# A minibinder on the sheet edge of an N-acetyltransferase

The surface covered by this 72-residue minibinder comprised the first β-strand of an Actinomycetes N-acetyltransferase, a neighboring helix, and a patch of sheet bordered by acidic loops. All structures and binding effects described here were computed; none was measured in a laboratory.

Target sequence: MTLTFTLDPVVDPSLRDGILALWADVSNAGGAVGFVPPVTPDDIRPSLDKHLAGVADGGCRLVLGHDEDGAVAATAFLTHNTHRLQLHWLWAYTVMVHPRHQGKGYGRDLMAATEAAARSVGNIDAIRLTCRGGLGLEHFYASCGYKEVGRVPGAVRVAPGDDRDDITMLLPLY

Starting binder: FRFMLIVRDPDSGEVLVVDASLEMMDRAGASEERRRRIYELAAEAQRLTREGGRANQRRKVEIAREIKELLR

Predicted structure:
Amino acid sequence: MTLTFTLDPVVDPSLRDGILALWADVSNAGGAVGFVPPVTPDDIRPSLDKHLAGVADGGCRLVLGHDEDGAVAATAFLTHNTHRLQLHWLWAYTVMVHPRHQGKGYGRDLMAATEAAARSVGNIDAIRLTCRGGLGLEHFYASCGYKEVGRVPGAVRVAPGDDRDDITMLLPLY
Amino acid sequence: FRFMLIVRDPDSGEVLVVDASLEMMDRAGASEERRRRIYELAAEAQRLTREGGRANQRRKVEIAREIKELLR
């Protein structure tokens, strides 16, 4: 593992811009992180601002990975539920590794860091996420110990006439 | 306050995981001086992570080990 991971680092404008650039690069390389190409950092900014507002108010945790040159290279956002009967598990959103670092096992390292972060919160029994069908993502998450627990056929429209399944994956932490 | 660092020792390849929180410092009975030291070390680790480089990686490994000792 050559990435360094931190939890809930202080996010100044420079780090925010680094995360925006990462998210734009992943999206434009075809990554399933909430956008279809082409996108700009400005298109992404409202979505990142929502995540970071959650980090600031304690509703979200940021797992951040830097490469050996100090560049922002990976993220995962762990979001708490607000429903009183769902406080015992977290959503993982915006799980991404920069395209220049893909194929090196860093995705698995990010998921291990994400699991460690969730365990460090305390009283969390599971992580759930969804992933877009057609990219093999469910197999990647399965290699990290996640299990497919459901899918909604055709729930993600990536283009006219191109609907992908919305696949729910679960990692138990007990 | 919650801090986590996952860092690879560039010399041995060992992956170190350190976690620090107010709850952990309370459980350890940490003095104000120990808490201040942990806060300083966490801030240094974040700065060094953004700077990068092999020497800074070694320093982060030392930071991880020191925080673990301070929480013992």

The binder's first strand paired with the target's, with binder Met4 and Ile6 reaching toward the target helix. The binder's second helix lay across target Pro9 and His66. Each round mutated the incumbent, the best design so far, and was judged against it.

## The paired strand and its flanking contacts

Round 1 combined Leu5Gln and Gly53Tyr, and predicted binding was far weaker. No reliable pose emerged. Leu5 had grazed the target strand, while Gly53 had made a backbone hydrogen bond with target Glu68. Glycine allows loop shapes that tyrosine resists, which may have mattered.

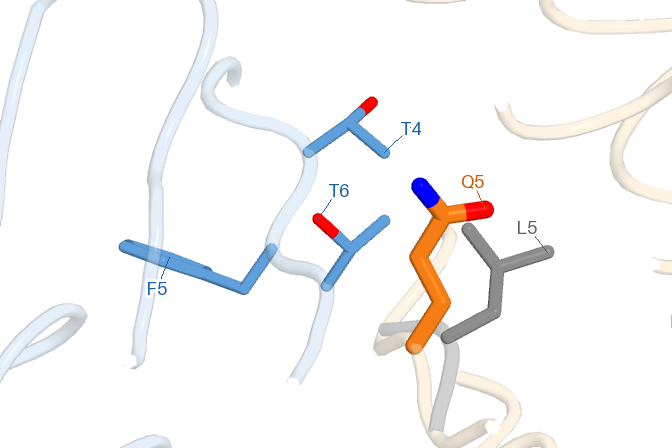
Leu5Gln laid onto the earlier design's pose beside target Thr4, Phe5 and Thr6, with the old side chain gray, the new one orange and target residues blue. In every panel, a dashed line is a polar contact in that particular model; a bond that most other predictions lack is treated as absent in the text.

With Met4Arg, Ile6Val and Glu51Gln, round 2 scored far below the incumbent. Its placement was also uncertain. Met4 had rested on target Leu7, Ala116 and Ala117, a nonpolar surface probably ill suited to arginine's charge. Valine shortened the side chain facing target Phe5 and Ala113; Glu51 had only skirted the target.

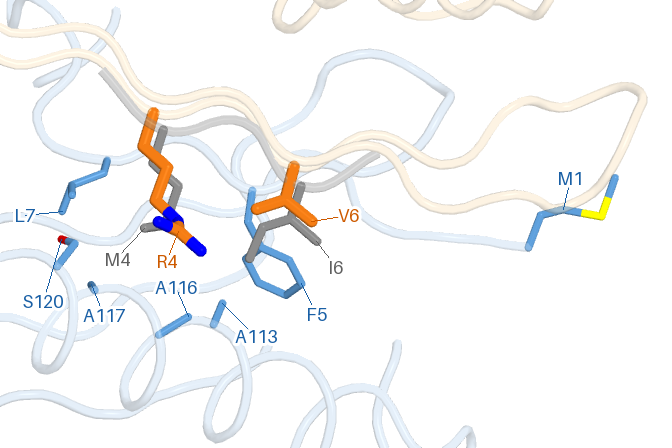
Met4Arg and Ile6Val near target Phe5, Leu7, Ala113, Ala116 and Ala117.

Round 3, Arg8Phe with Arg50Phe, was expected to be a much weaker binder. The complex could not be modelled with confidence. Arg8 had touched target Met1, and Arg50 had formed a salt bridge with target Asp12, which phenylalanine cannot make.

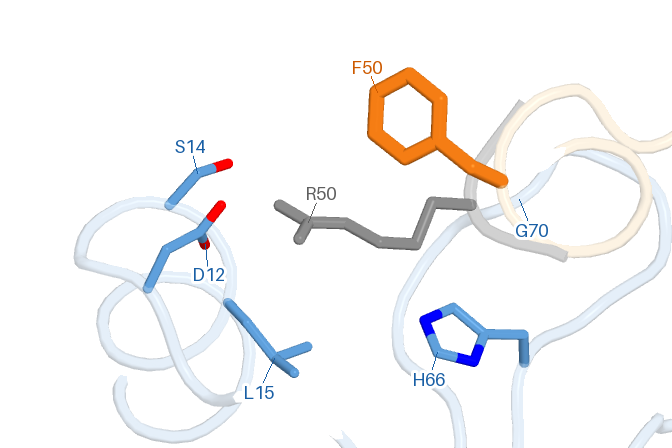
Arg50Phe near target Asp12, Leu15 and His66.

## The second strand and the helix over the sheet

Val17Gln and Thr49Ala followed in round 4, and predicted affinity increased. Alanine kept threonine's contact with target His66 but gave up target Thr4, against which binder Lys60 now packed. Gln17 brushed target Ala116, where valine had made no steady contact. A smaller residue 49 may have let the helix settle more comfortably. Both mutations were carried forward.

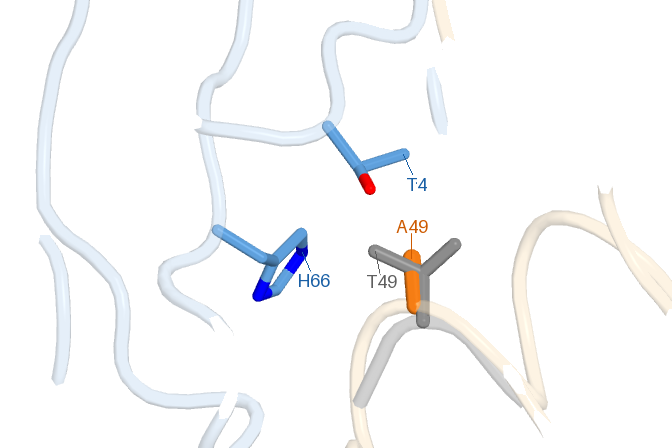
Thr49Ala beside target Thr4 and His66.

Round 5 added Asp19Val, Ala30Ile and Gln46His, and the design was predicted to bind more tightly. Val19 packed against target Ser120, which aspartate had hardly reached, plausibly because a nonpolar group is easier to bury. His46 kept glutamine's contact with target Pro9 and added Thr6. Residue 30 stayed clear of the target. Binder Met4 gained target Ala113 but lost its backbone bond to Leu7, and binder Lys60 stopped packing on Thr4. No single mutation could be credited, and all three entered the incumbent.

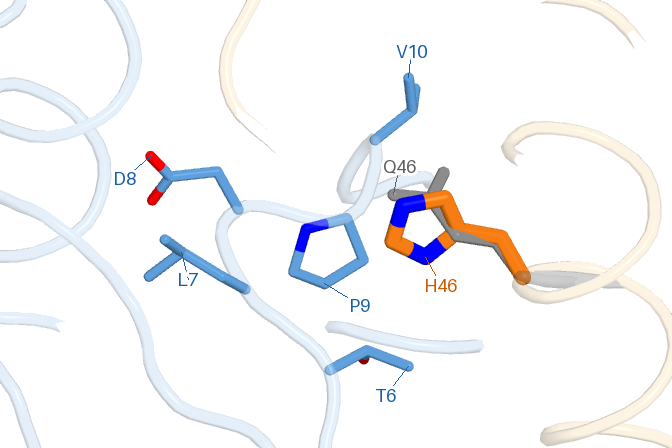
Gln46His beside target Thr6 and Pro9.

Leu5Ile and Ala49Tyr, in round 6, made predicted binding much weaker. Ile5 packed on target Thr4. Tyr49 extended beyond target His66 to Thr6, Pro9 and Leu15, and hydrogen-bonded to the Val10 backbone. However, binder His46 lost its target contacts and Lys60 its hydrogen bond, suggesting that the large ring displaced useful interactions.

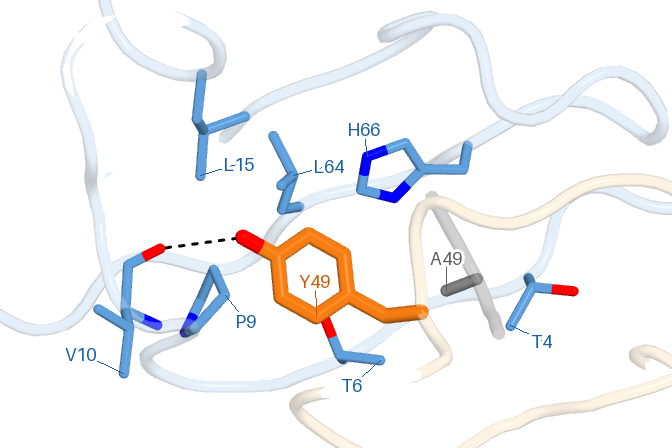
Ala49Tyr among target Thr6, Pro9, Val10, Leu15 and His66.

In round 7, Leu5Ala and Val19Ala lowered predicted affinity sharply. Ala5 no longer reached target Thr4, and Ala19 only grazed target Ser120. Binder Met4 lost target Ala113 and binder Ile6 its packing on Phe5, despite new hydrogen bonds elsewhere. Alanine favors strands less than the residues it replaced, so the binder's sheet may also have loosened.

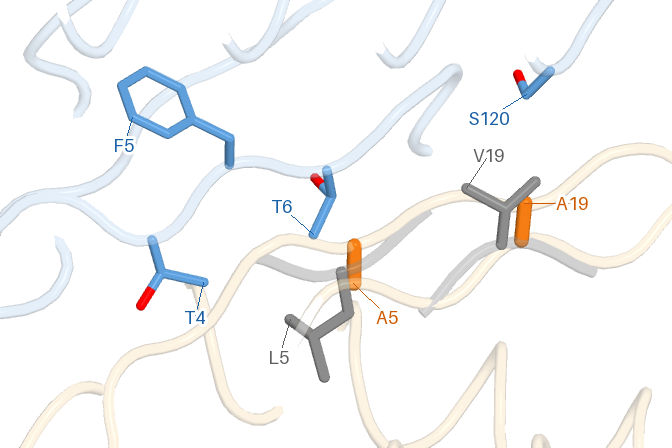
Leu5Ala and Val19Ala with target Thr4, Phe5, Thr6 and Ser120.

## The strands facing the target helix

Round 8 brought Met4Phe, Ile6Phe and His46Glu, and the variant was expected to be a weaker binder. Both rings widened their contacts, Phe4 adding target Phe5 and Thr6, and Phe6 adding target Asp109 and Ala112. Glu46, though, lost target Pro9 and scarcely touched Thr6. Its charge may have been unwelcome near an acidic loop, or the rings may have been too bulky.

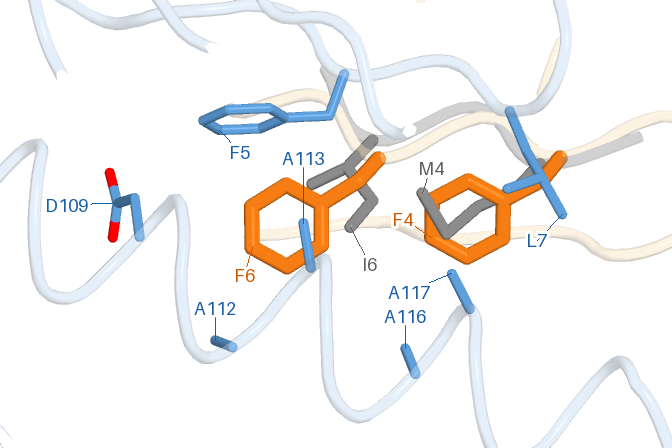
Met4Phe and Ile6Phe against target Phe5, Leu7, Asp109, Ala112, Ala113, Ala116 and Ala117.

Predicted binding was essentially unchanged by Leu5Ile and Arg8Gln in round 9. Ile5 packed on target Thr4 and Thr6, and Gln8 on target Thr2, firming up glancing contacts without evident benefit. The incumbent stayed. Isoleucine's tolerance here pointed to Tyr49 as the likelier problem in round 6.

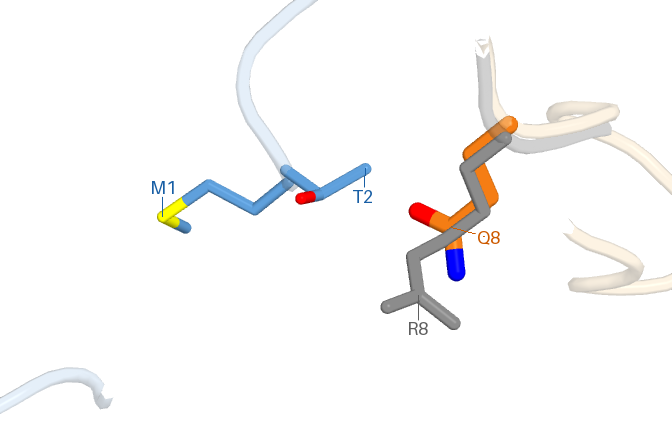
Arg8Gln beside target Met1 and Thr2.

Round 10, Arg2Lys with Val7Ala, scored about level with the incumbent, which was retained. Lysine preserved packing on target Leu7 and Ser120 and the hydrogen bond to the Ser120 backbone. It lost target Val121 but avoided the like charge of target Arg61, perhaps an even trade. Residue 7 only skimmed target Thr4 in either form.

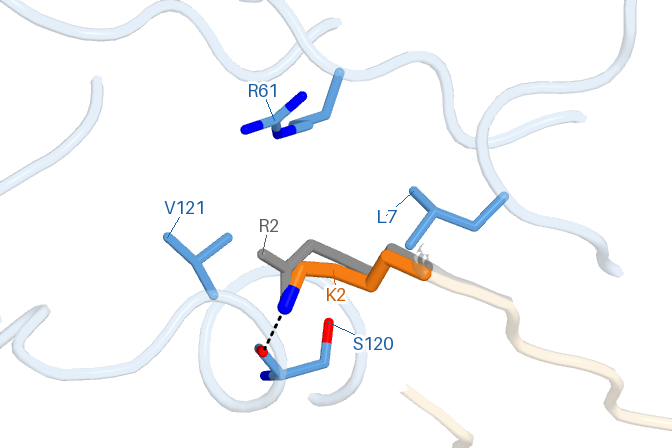
Arg2Lys near target Leu7, Arg61, Ser120 and Val121.

The round 11 variant, carrying Met4Gln, Gln17Trp and Lys60Ile, was predicted to bind far more weakly. Gln4 hydrogen-bonded to the backbone of target Leu7, Ala113 and Ala117, and Trp17 packed on target Ala112 and Ala116. Meanwhile, Ile60 abandoned lysine's hydrogen bond with target Thr4, and binder Val19 lost Ser120. Burying a polar amide in methionine's nonpolar site may have cost more than the new bonds repaid.

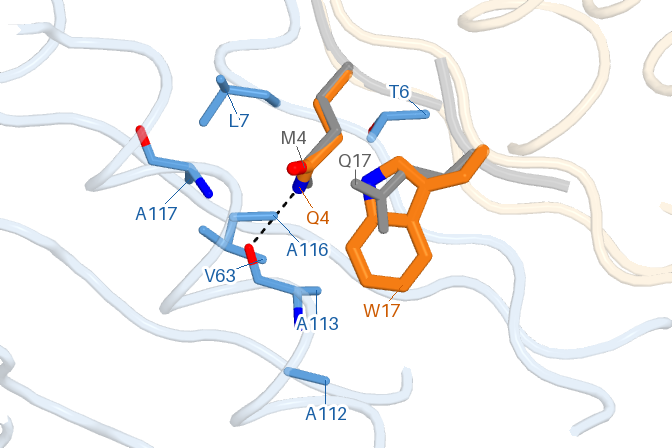
Met4Gln and Gln17Trp near target Leu7, Ala112, Ala113, Ala116 and Ala117.

## The loop and helix near target His66

Round 12 paired Gln17Gly with Gly52Leu, and predicted affinity fell steeply. Gly17 lost the light touch on target Ala116. Leu52 packed on target Asp69, which glycine had merely brushed, but binder Gly53 lost its backbone bond to Glu68. Leucine may have reshaped the loop, while glycine may have destabilized the second strand.

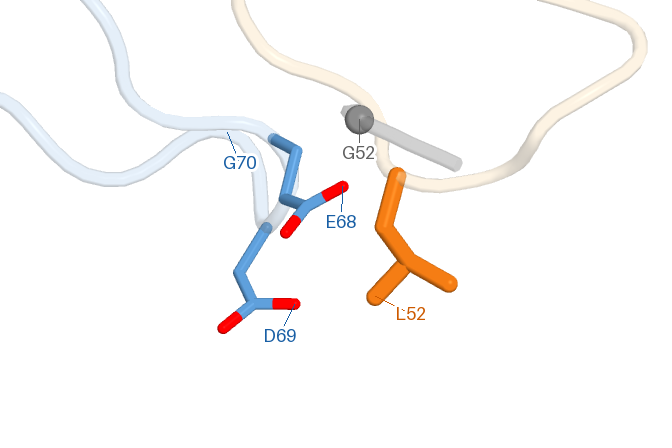
Gly52Leu beside target Glu68, Asp69 and Gly70.

After Gln17Asn, His46Leu and Ala49Val in round 13, predicted binding was weaker. Asn17 remained marginal at target Ala116. Leu46 held target Thr6 but lost Pro9, and Val49 added target Thr4 and Thr6 while binder Lys60 lost its hydrogen bond. As in round 8, replacing histidine coincided with losing Pro9, hinting that its flat ring suited that spot.

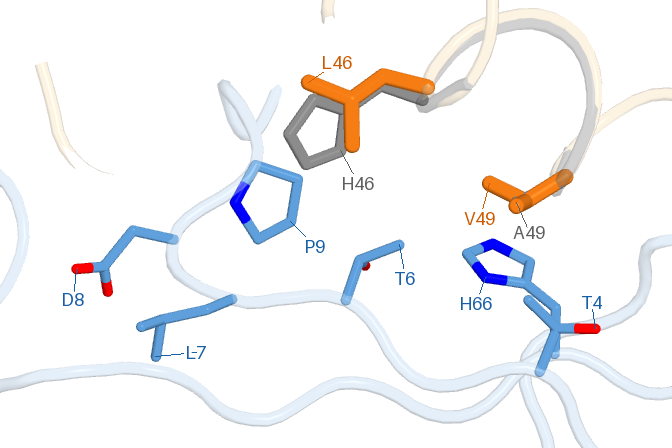
Ala49Val and His46Leu near target Thr4, Thr6, Pro9 and His66.

Round 14 tested Leu5Ala with Ala49Thr and scored below the incumbent. Ala5 again fell short of target Thr4. The restored threonine regained that residue, but binder Arg50 lost its packing on target His66, consistent with crowding around position 49. Round 7 shared Leu5Ala and fared worse, suggesting that shrinking Val19 was costlier than enlarging Ala49 to threonine.

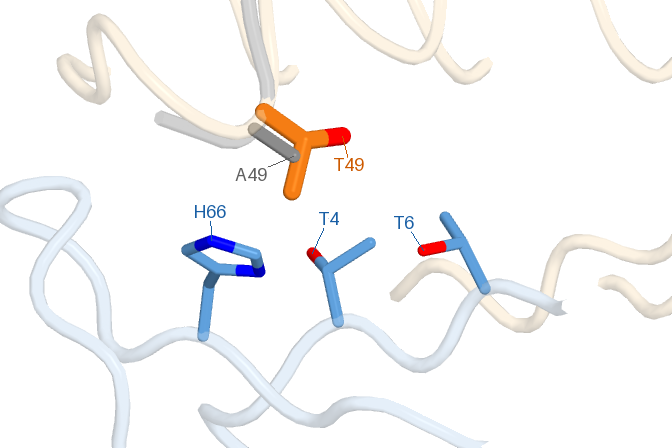
Ala49Thr beside target Thr4, Thr6 and His66.

## Along the first strand

Arg2Trp and Val7Ile, in round 15, decreased predicted affinity. Tryptophan kept arginine's packing partners and removed the charge near target Arg61, but its hydrogen bond to target Ser120 no longer involved the backbone. Ile7 packed on target Thr4. These contacts did not clearly explain the decline.

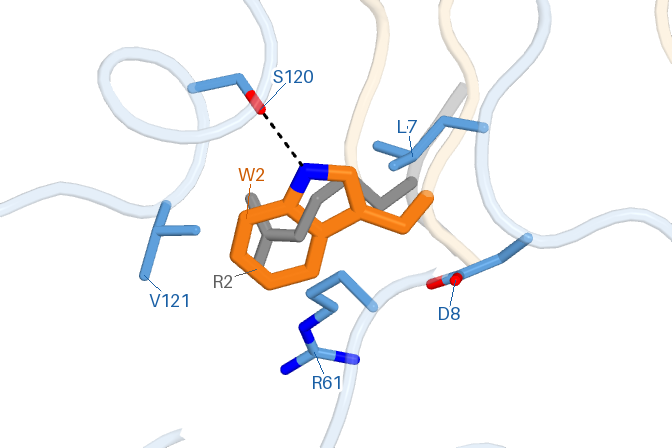
Arg2Trp near target Leu7, Arg61, Ser120 and Val121.

Round 16 introduced Leu5His, Ile6Ala and Gln57Glu, and the result was expected to be a far weaker binder. His5 made only glancing contact. Ala6 held target Phe5 but lost Ala113, and binder Met4 shifted from target Ala116 and Ala117 toward the strand. Glu57, unlike the glutamine that grazed target Thr4, sat against target Glu68. Lost packing and charge repulsion were both plausible causes.

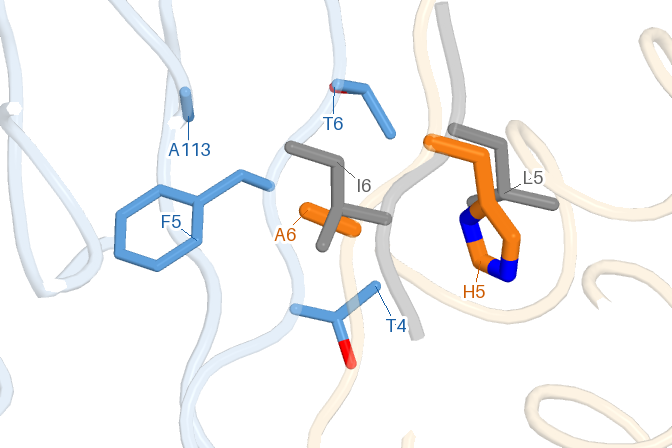
Ile6Ala and Leu5His near target Thr4, Phe5, Thr6 and Ala113.

## What the target asks of a binder

The best design overall came from round 5 and carried Val17Gln, Asp19Val, Ala30Ile, Gln46His and Thr49Ala. It had a confidently modelled interface and was predicted to bind far more tightly than the starting design.

Final binder: FRFMLIVRDPDSGEVLQVVASLEMMDRAGISEERRRRIYELAAEAHRLAREGGRANQRRKVEIAREIKELLR

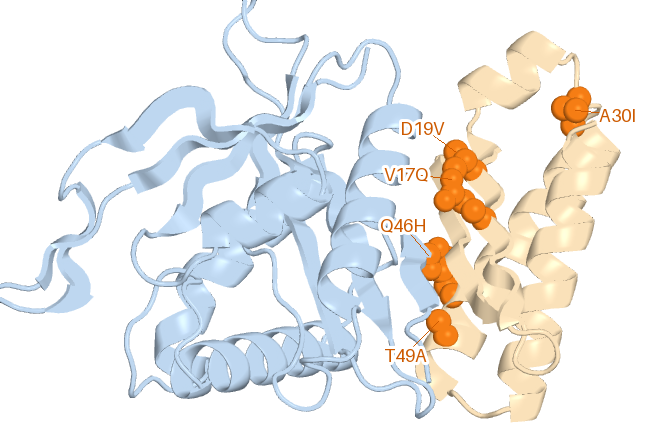
The final complex, with the target pale blue, the binder pale orange and side chains that differ from the start as orange spheres.

Because mutations came in groups, preferences at single positions remained inferences. The predictions favored a binder strand paired with target Phe5, with medium-sized nonpolar side chains, Met4 and Ile6, covering target Phe5, Leu7 and the helix alanines. They favored leucine or isoleucine at binder position 5, arginine or lysine at 2, and valine at 19, the last two positions meeting target Ser120.

Over the sheet, they favored binder His46 against target Pro9 and a small Ala49 against target His66. Polar anchors completed the interface: binder Arg50 to target Asp12, binder Lys60 to target Thr4, and the backbone of binder Gly53 to target Glu68.

The predictions disfavored variants with polar or charged residues at binder position 4, alanine at 5, 6 or 19, bulk at 49 or in the glycine loop, and glutamate facing the target's acidic loops. Extra contacts were no reliable guide, especially when they displaced existing ones.